# Mutating a minibinder against an Arabidopsis Gnk2-homologous domain

The starting design was a 93-residue minibinder that laid its strands across a strand-rich face of its target, the Gnk2-homologous domain of putative cysteine-rich receptor-like protein kinase 39 from Arabidopsis thaliana. All structures, gains, losses and neutral effects described here were computed, not measured.

Target: VGCTGSFFNGNSSYAQNRRDLFSTLPNKVVTNGGFYNSSLGKSPNIVHAVALCGRGYEQQACIRCVDSAIQGILTTTSCLNRVDSFTWDKDEEDNVSCLVSTSNHST

Starting design: GKMLPSVAIKFKDFTINLAFNEKTGVLYILVLYSDGSYIYEDIQVPESLRREIVRIFRRVLGNGDQASLDVKNKEQRKKAEKLLEDIEKVVGL

Co-folded model of the target and the binder:
């Protein structure tokens, strides 16, 4: 997991908005053909999120990859509560790669 | 799941996300703009060049798997520019 930017409080509206977006990403990425971006909240607590599965993905493998990537962001101690966080994950058994990214800015 | 070697480069108005799967040889490139538009490419790297791509990523990542670079920091910008230059040379972008 890579990260930069400022920190947010775990009890903040930003934290809640990020959790809400994360809950939607695994299904939304597959229903949107392998790429999904969305935003939730209002400035200064707006969260921008992206999910992507590499071409040729199998649907359930993409869902599992994105869900695993989200858990990686939530549990990597060096990146806890950093507003700009991302990970690229793979599952060699299912031959899928995926990206999850969040930020407070539209880049 | 296991992490791919990957680098996110934050520019003022866009981000470049790069990742490489050495086993499949696929180089992932995602450019994400502030308006939500994007460019996504996956590039098949010939097997003979895969180790070179890995070495280029390792120069930035060291022992880690993933890193963010912000071009507002001068040293991080130098690393980002070198990474992009070296990738372009290998894959012909």
């Amino acid at each position: 997991v890579g990260c930069t930017g400022s920190f947010f409080n775990g009890n903040s509206s930003y934290a809640q908005n990020r959790r809400d977006l994360f809950s939607t990403l695994p299904n939304k990425v597959v229903t949107n053909g392998g790429f999904y971006n969305s935003s939730l909240g209002k400035s200064p607590n707006i969260v921008h999120a992206v999910a992507l599965c590499g071409r040729g993905y199998e649907q359930q493998a993409c869902i599992r990859c994105v869900d695993s990537a989200i858990q990686g962001i939530l549990t990597t101690t060096s990146c806890l509560n950093r507003v700009d966080s991302f990970t690229w994950d793979k599952d060699e058994e299912d031959n899928v790669s995926c990206l999850v990214s969040t930020s407070n800015h539209s880049t | 799941g296991k992490m791919l070697p990957s680098v996110a480069i934050k520019f003022k108005d866009f981000t470049i996300n790069l990742a490489f799967n050495e086993k499949t040889g696929v180089l992932y490139i995602l450019v994400l703009y502030s308006d939500g538009s994007y460019i996504y490419e996956d590039i098949q790297v010939p097997e003979s060049l895969r180790r070179e791509i890995v070495r280029i990523f390792r120069r930035v990542l060291g022992n880690g798997d993933q890193a963010s670079l912000d071009v507002k920091n001068k040293e991080q910008r130098k690393k980002a520019e070198k990474l992009l230059e070296d990738i372009e040379k290998v894959v012909g972008l």

Binder K2 and L4 made backbone hydrogen bonds with target K90 and W88, and binder L4, S6, A19 and Y28 gathered around that tryptophan. Binder A8, L30, L32, Y38 and Y40 covered the hydrophobic target residues F35, V50, L52 and F86, while binder K10 and D42 formed salt bridges with target D84 and R55. Below, mutated residues always belong to the binder, and the partners they touch belong to the target.

1. The first candidate was G1→R + D70→N + V90→L. G1 had grazed target S68 and K90, while the other two had no lasting contact. Predicted affinity improved, and this became the current lead. R1 formed a salt bridge with D89 and hydrogen bonds to T87 and the target's S68 backbone; N70 only brushed T4, and L90 found no partner. Arginine made the visible contacts, but this comparison could not assign credit.

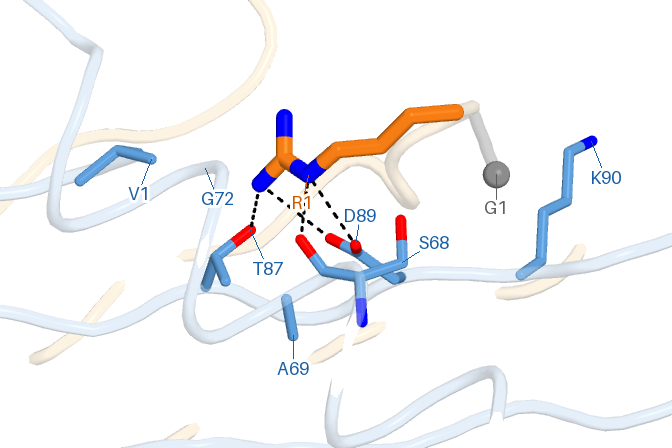
G1→R near target S68, T87 and D89, with the old side chain gray, the new one orange and target residues blue. Each close-up shows one of several predicted models, with close polar atoms joined by dashes; some don't hold up in repeat predictions, and the text doesn't count them.

2. R1→V + L4→Q + Y38→L changed the residues touching target D89, W88 and F35, respectively. With these adopted, the target was expected to be held far more weakly than by the current lead. The pose shifted, V1 could not form the salt bridge, and Q4 put a polar amide against W88. Binder L30 and L32 also lost contact with F35 and V50, suggesting disrupted hydrophobic packing.

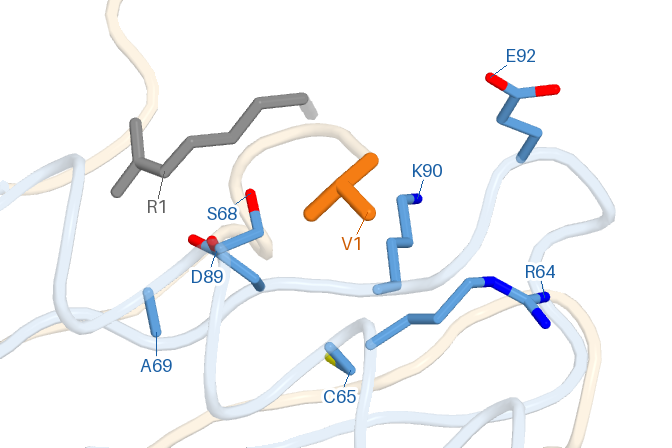
R1→V with target S68, D89 and K90.

3. A19→I enlarged a small strand residue that rested against target W88. The computed outcome was a large loss of binding. No reliable pose emerged, so new contacts could not be read. A branched side chain probably did not fit where a methyl group had met the tryptophan.

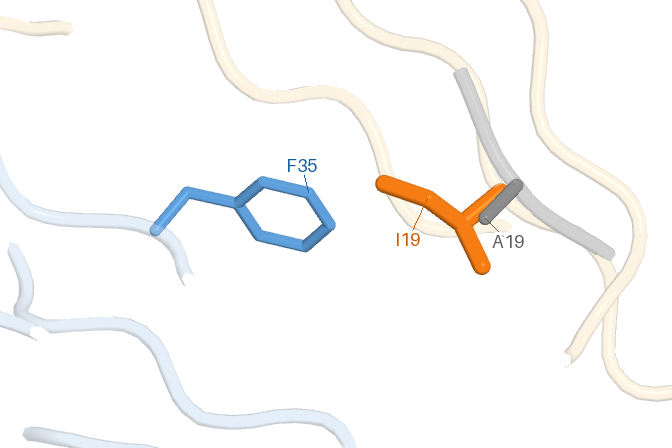
A19→I with target F35, the old binder superimposed on the new pose.

4. Next came L4→Q alone, at the loop leucine lying against target W88 and K90. It greatly worsened modelled binding. Q4 kept the backbone bond to W88 and even added a hydrogen bond to S97. That bond apparently could not repay the cost of taking an amide out of water and placing it where leucine had been.

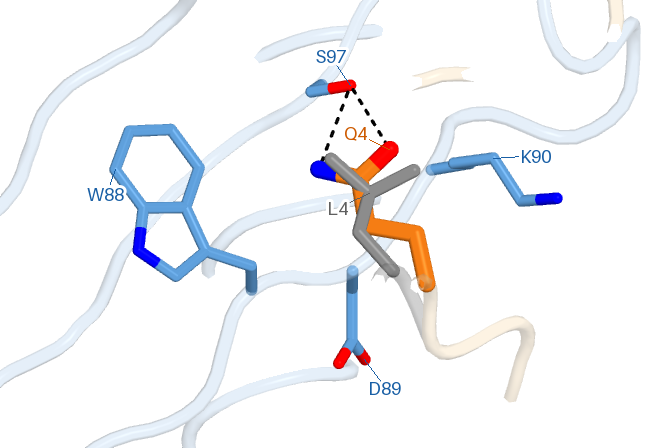
L4→Q with target W88, K90 and S97.

5. K10→R + Q66→H altered the lysine paired with target D84 and the glutamine hydrogen-bonded to V1, T87 and W88. This variant was predicted to bind less strongly. R10 left D84 for the T107 backbone, while H66 lay against G2 and F86 without glutamine's bonds. Losing both polar attachments together may have been the cost.

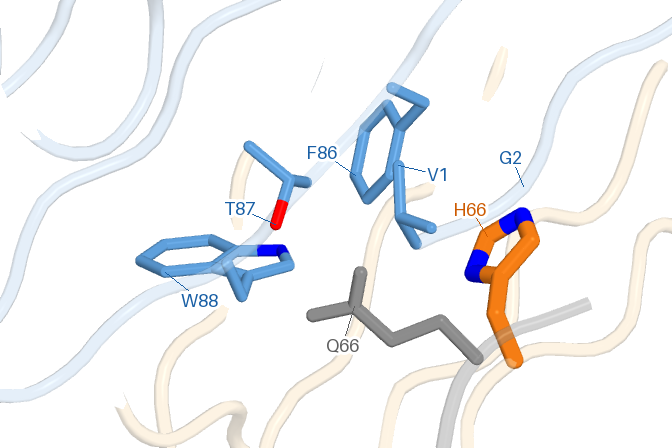
Q66→H with target V1, G2, F86 and T87.

6. N17→L + D42→Y + Q66→N replaced a hydrogen-bond partner of target W88, the acid paired with R55, and the same glutamine. The combination rendered the design a weaker binder in the model. L17 met F86, W88 and L99, but Y42 lacked the salt bridge, and the shorter N66 bonded only to V1. The polar losses plausibly outweighed the added packing.

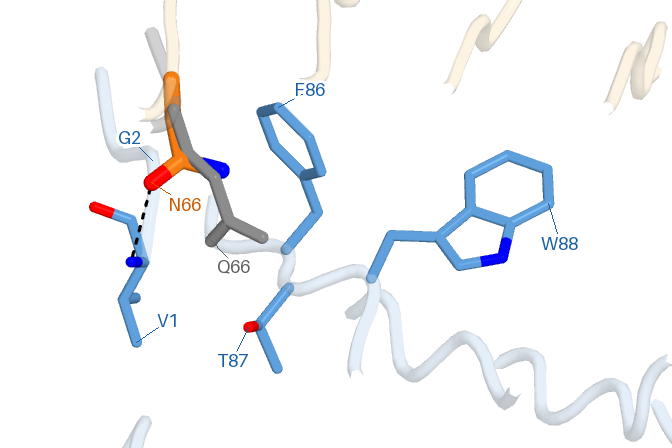
Q66→N with target V1, G2, T87 and W88.

7. Q66→H was then tried alone, at the position bonded to target V1, T87 and W88. Predicted affinity was roughly maintained, and the current lead stayed. H66 lost those hydrogen bonds but leaned on V1, G2 and F86, which perhaps compensated. The loss in candidate 5 therefore seemed to involve K10→R or the pairing of the two mutations.

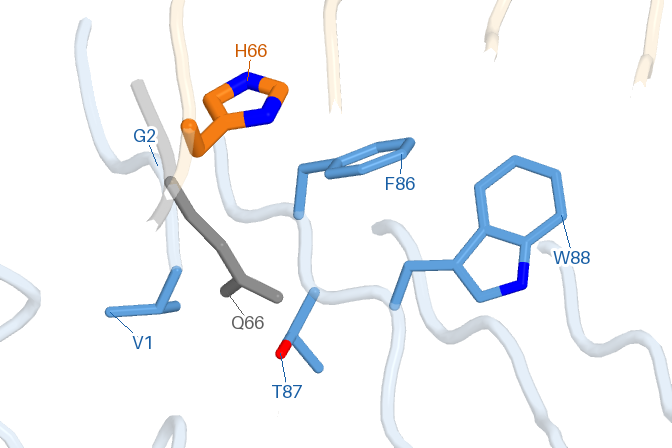
Q66→H with target V1, G2 and F86.

8. M3→K + K10→R + A67→V changed the partner of target D84 and two residues that only skimmed the surface. Modelling had the target held about equally tightly, and the mutations were not kept. K3 and V67 remained peripheral, and R10 traded D84 for a hydrogen bond to H105. The salt bridge seemed replaceable in this setting.

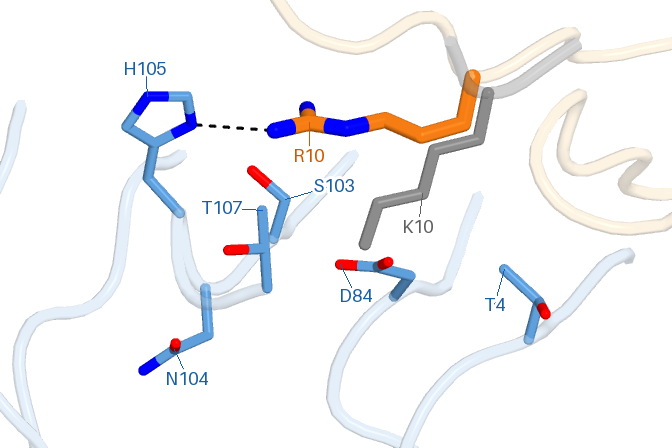
K10→R with target D84 and H105.

9. D42→Y + Q66→L + S68→Q involved the bridge to target R55, the glutamine's hydrogen bonds, and a serine touching C3 and T4. The outcome was a large predicted loss of binding. Y42 hydrogen-bonded to R55 without pairing charges, L66 touched only F86, and Q68 kept the bond to C3. Binder K10 also lost its salt bridge, so accumulated polar losses were a likely cause.

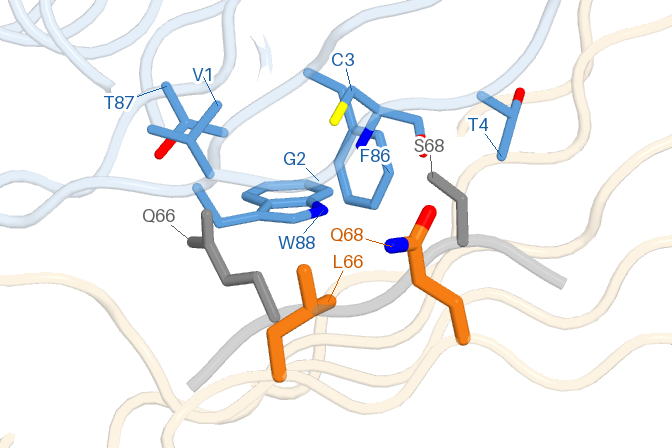
Q66→L + S68→Q with target G2, C3, F86 and T87.

10. R1→G removed the arginine that reached target G72, T87 and D89. It left computed binding about the same, and the current lead kept R1. G1 still made a backbone bond to target S68. The arginine's contacts thus appeared dispensable, and the first candidate's gain may have owed something to D70→N or V90→L, though their contacts did not explain it.

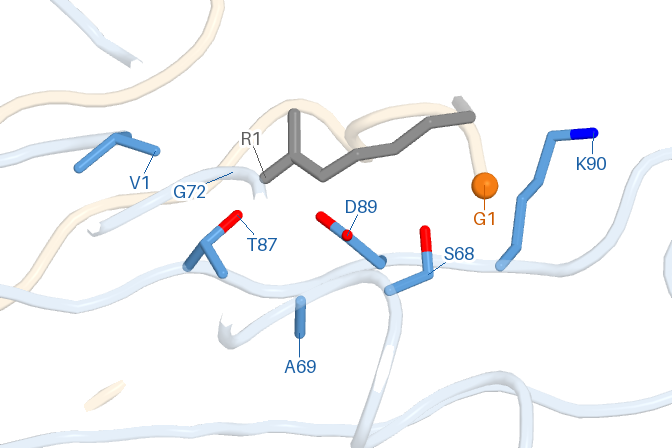
R1→G with target S68, T87 and D89.

11. R1→W + S6→Y + D42→Q replaced the charged partners of target D89 and R55, along with a small serine beside W88. The variant was predicted to bind far less strongly. It could not be placed on the target with confidence. Tyrosine may have crowded W88, but that effect could not be separated from those of the other mutations.

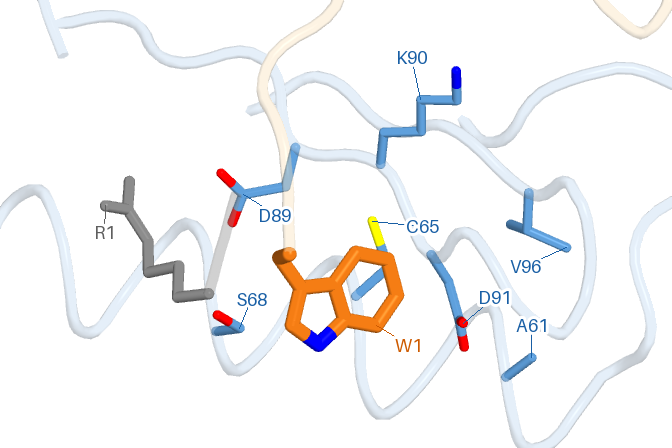
R1→W with target S68, D89 and K90.

12. L4→M exchanged the leucine against target W88 and K90 for another hydrophobic residue. It made the binder less potent in the prediction. M4 touched W88, K90 and S97, but the backbone bond to W88 was gone. Together with L4→Q, this suggested that the site favored leucine's branched shape as well as its nonpolar character.

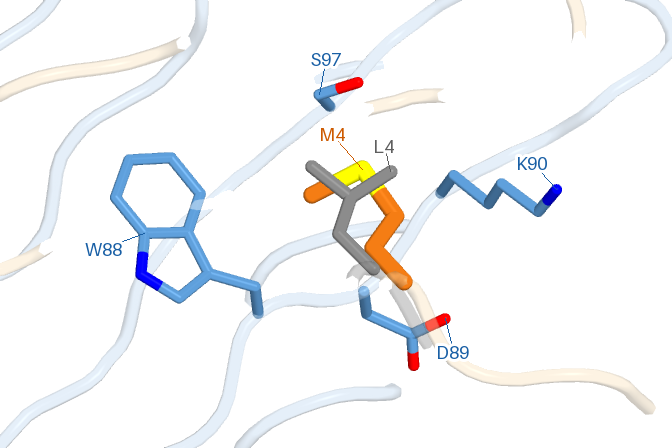
L4→M with target W88, K90 and S97.

13. K10→R + D65→E combined a change at the partner of target D84 with one at a loop residue lacking stable contact. Predicted affinity improved, giving a new current lead. Unlike in candidates 5 and 8, R10 held the D84 salt bridge while also reaching H105 and T107. That wider reach may have helped, but since arginine's behavior depended on context, E65 could not be discounted despite finding no partner.

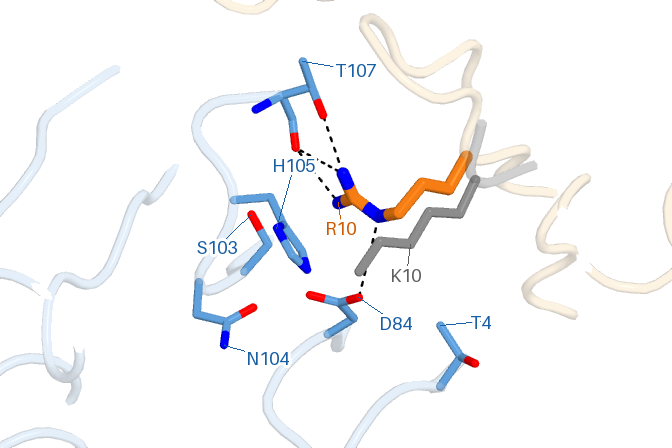
K10→R with target D84, H105 and T107.

14. N17→A trimmed a polar strand residue that now lay against target L99. With it adopted, the target was expected to be held more tightly, and it was carried forward. A17 touched W88, as did binder L30, while binder S6 met F86. Removing an amide from this hydrophobic patch probably let the surfaces settle together.

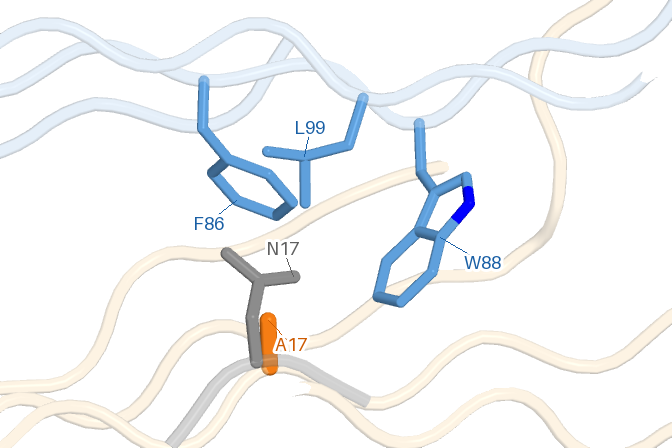
N17→A with target F86, W88 and L99.

15. M3→S + Q66→H + S68→D changed a peripheral methionine, the glutamine bonded to target V1, T87 and W88, and the serine bonded to C3. The modelled outcome was a loss of binding. S3 gained hydrogen bonds to V1, T87 and D89, but H66 made none, D68 let go of C3, and binder L4 lost its packing against W88. The new bonds apparently fell short of replacing these.

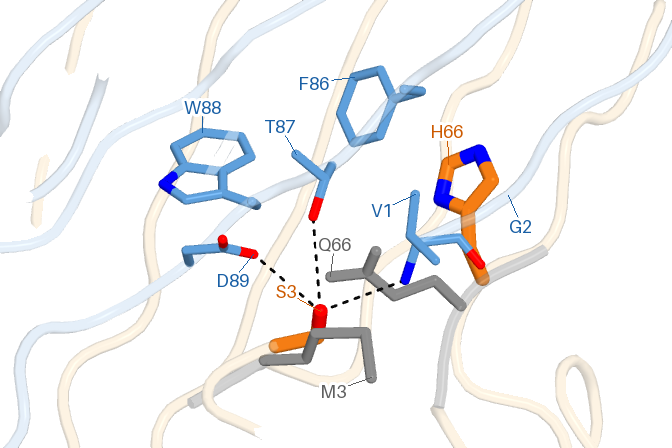
M3→S + Q66→H with target V1, F86, T87 and D89.

16. Next was R1→D + R10→K + T15→E, at residues engaging target D89, D84 and T107, respectively. It worsened predicted binding. K10 kept its salt bridge, but D1 made only a backbone bond to K90, and E15 lost T107. Repulsion between binder D1 and target D89, or the missing threonine contact, could have contributed.

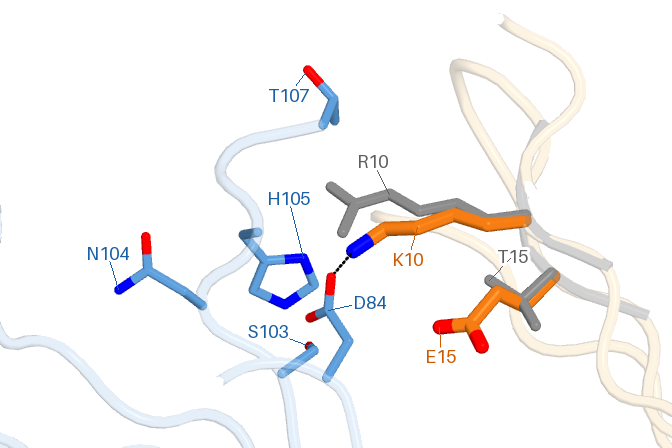
R10→K + T15→E with target D84, H105 and T107.

17. A19→M + Y28→S + D42→E altered two neighbors of target W88 and the partner of R55. This variant was computed to bind far less strongly, and no trustworthy pose was found. As with isoleucine, extra bulk at position 19 was a reasonable suspect, although removing the Y28 ring may also have mattered.

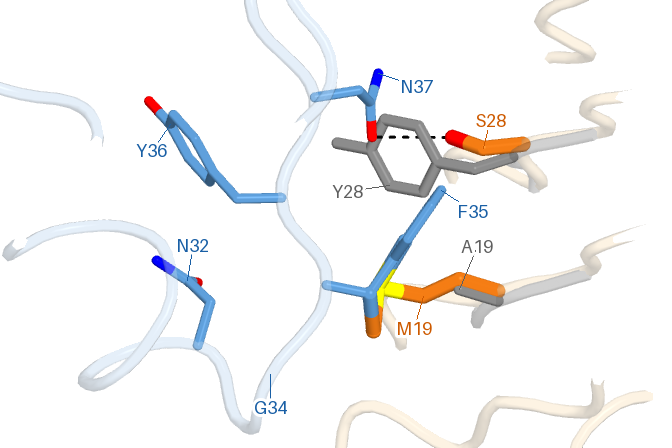
A19→M + Y28→S with target F35, Y36 and N37, the old binder superimposed on the new pose.

18. R1→S + S6→A + A8→L changed the partner of target D89 and two small residues against F86. The binder was rendered neither more nor less potent in the model, and the current lead stood. S1 hydrogen-bonded to target S68, while A6 and L8 both stayed on F86. Position 8 seemed to have room for a larger side chain, with no evident reward.

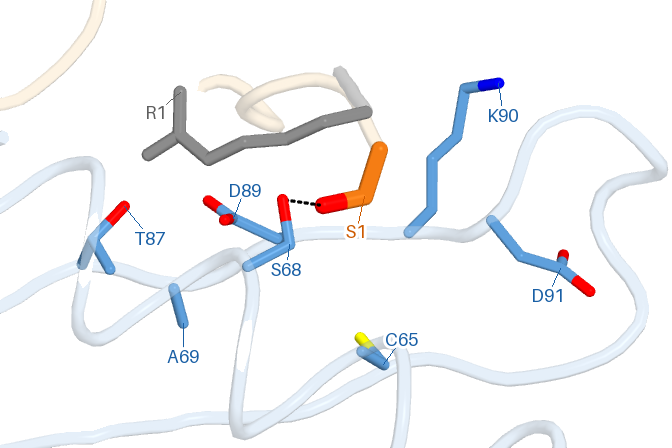
R1→S with target S68, T87 and D89.

19. A17→F + D42→E + K72→D changed the alanine against target W88, the aspartate paired with R55, and a loop lysine with no regular partner. Predicted affinity improved slightly, and this became the current lead. F17 spread across F86, W88, L99 and S101; E42 exchanged the salt bridge for a bond to the R55 backbone; D72 made no lasting contact. Fuller hydrophobic packing was a plausible reason, though no mutation was isolated.

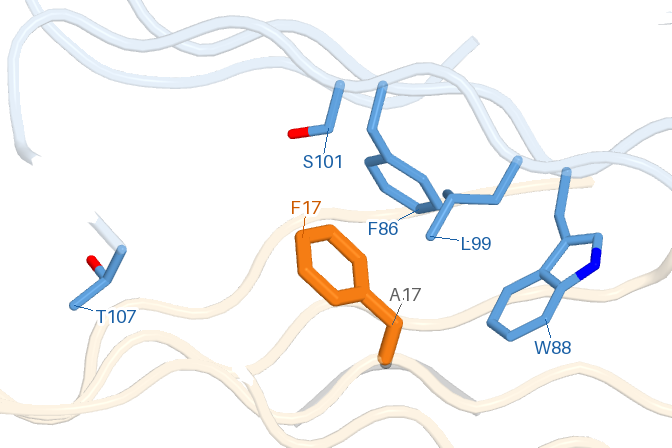
A17→F with target F86, W88, L99 and S101.

Candidate 19 was the best design overall, predicted to bind far better than the start. It carried G1→R + K10→R + N17→F + D42→E + D65→E + D70→N + K72→D + V90→L.

Final design: RKMLPSVAIRFKDFTIFLAFNEKTGVLYILVLYSDGSYIYEEIQVPESLRREIVRIFRRVLGNGEQASLNVDNKEQRKKAEKLLEDIEKLVGL

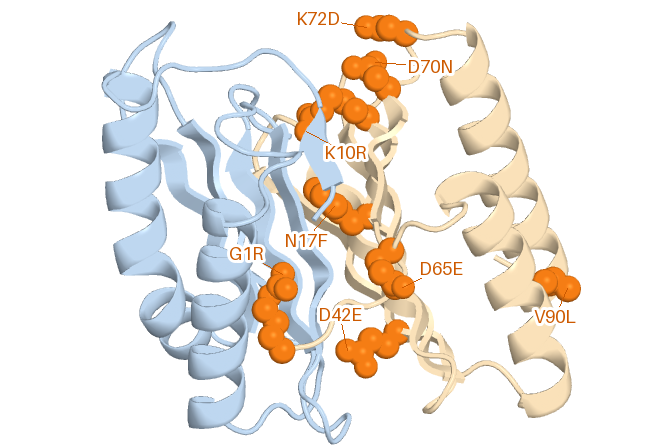
The final complex, with the target pale blue, the binder pale orange and side chains that differ from the start as orange spheres.

The predictions favored a close, mostly nonpolar fit around target W88, F86 and L99. On the binder, that meant leucine at position 4 with its backbone bond intact, alanine at 19, and alanine or phenylalanine at 17 in place of asparagine. Every lead also kept a small residue at 6, Y28 beside target W88, and L30, Y38 and Y40 over the patch containing target F35 and L52, although these were not tested singly.

Around that core, the favored binders had a basic residue at 10 facing target D84, an acidic one at 42 facing target R55, and hydrogen-bonding residues at 15, 66 and 68. Position 1 tolerated glycine or serine, and 66 tolerated histidine alone, so a conspicuous polar contact was not always a necessary one. The predictions argued against bulk at 19, glutamine or methionine at 4, and most combinations that gave up several polar attachments at once.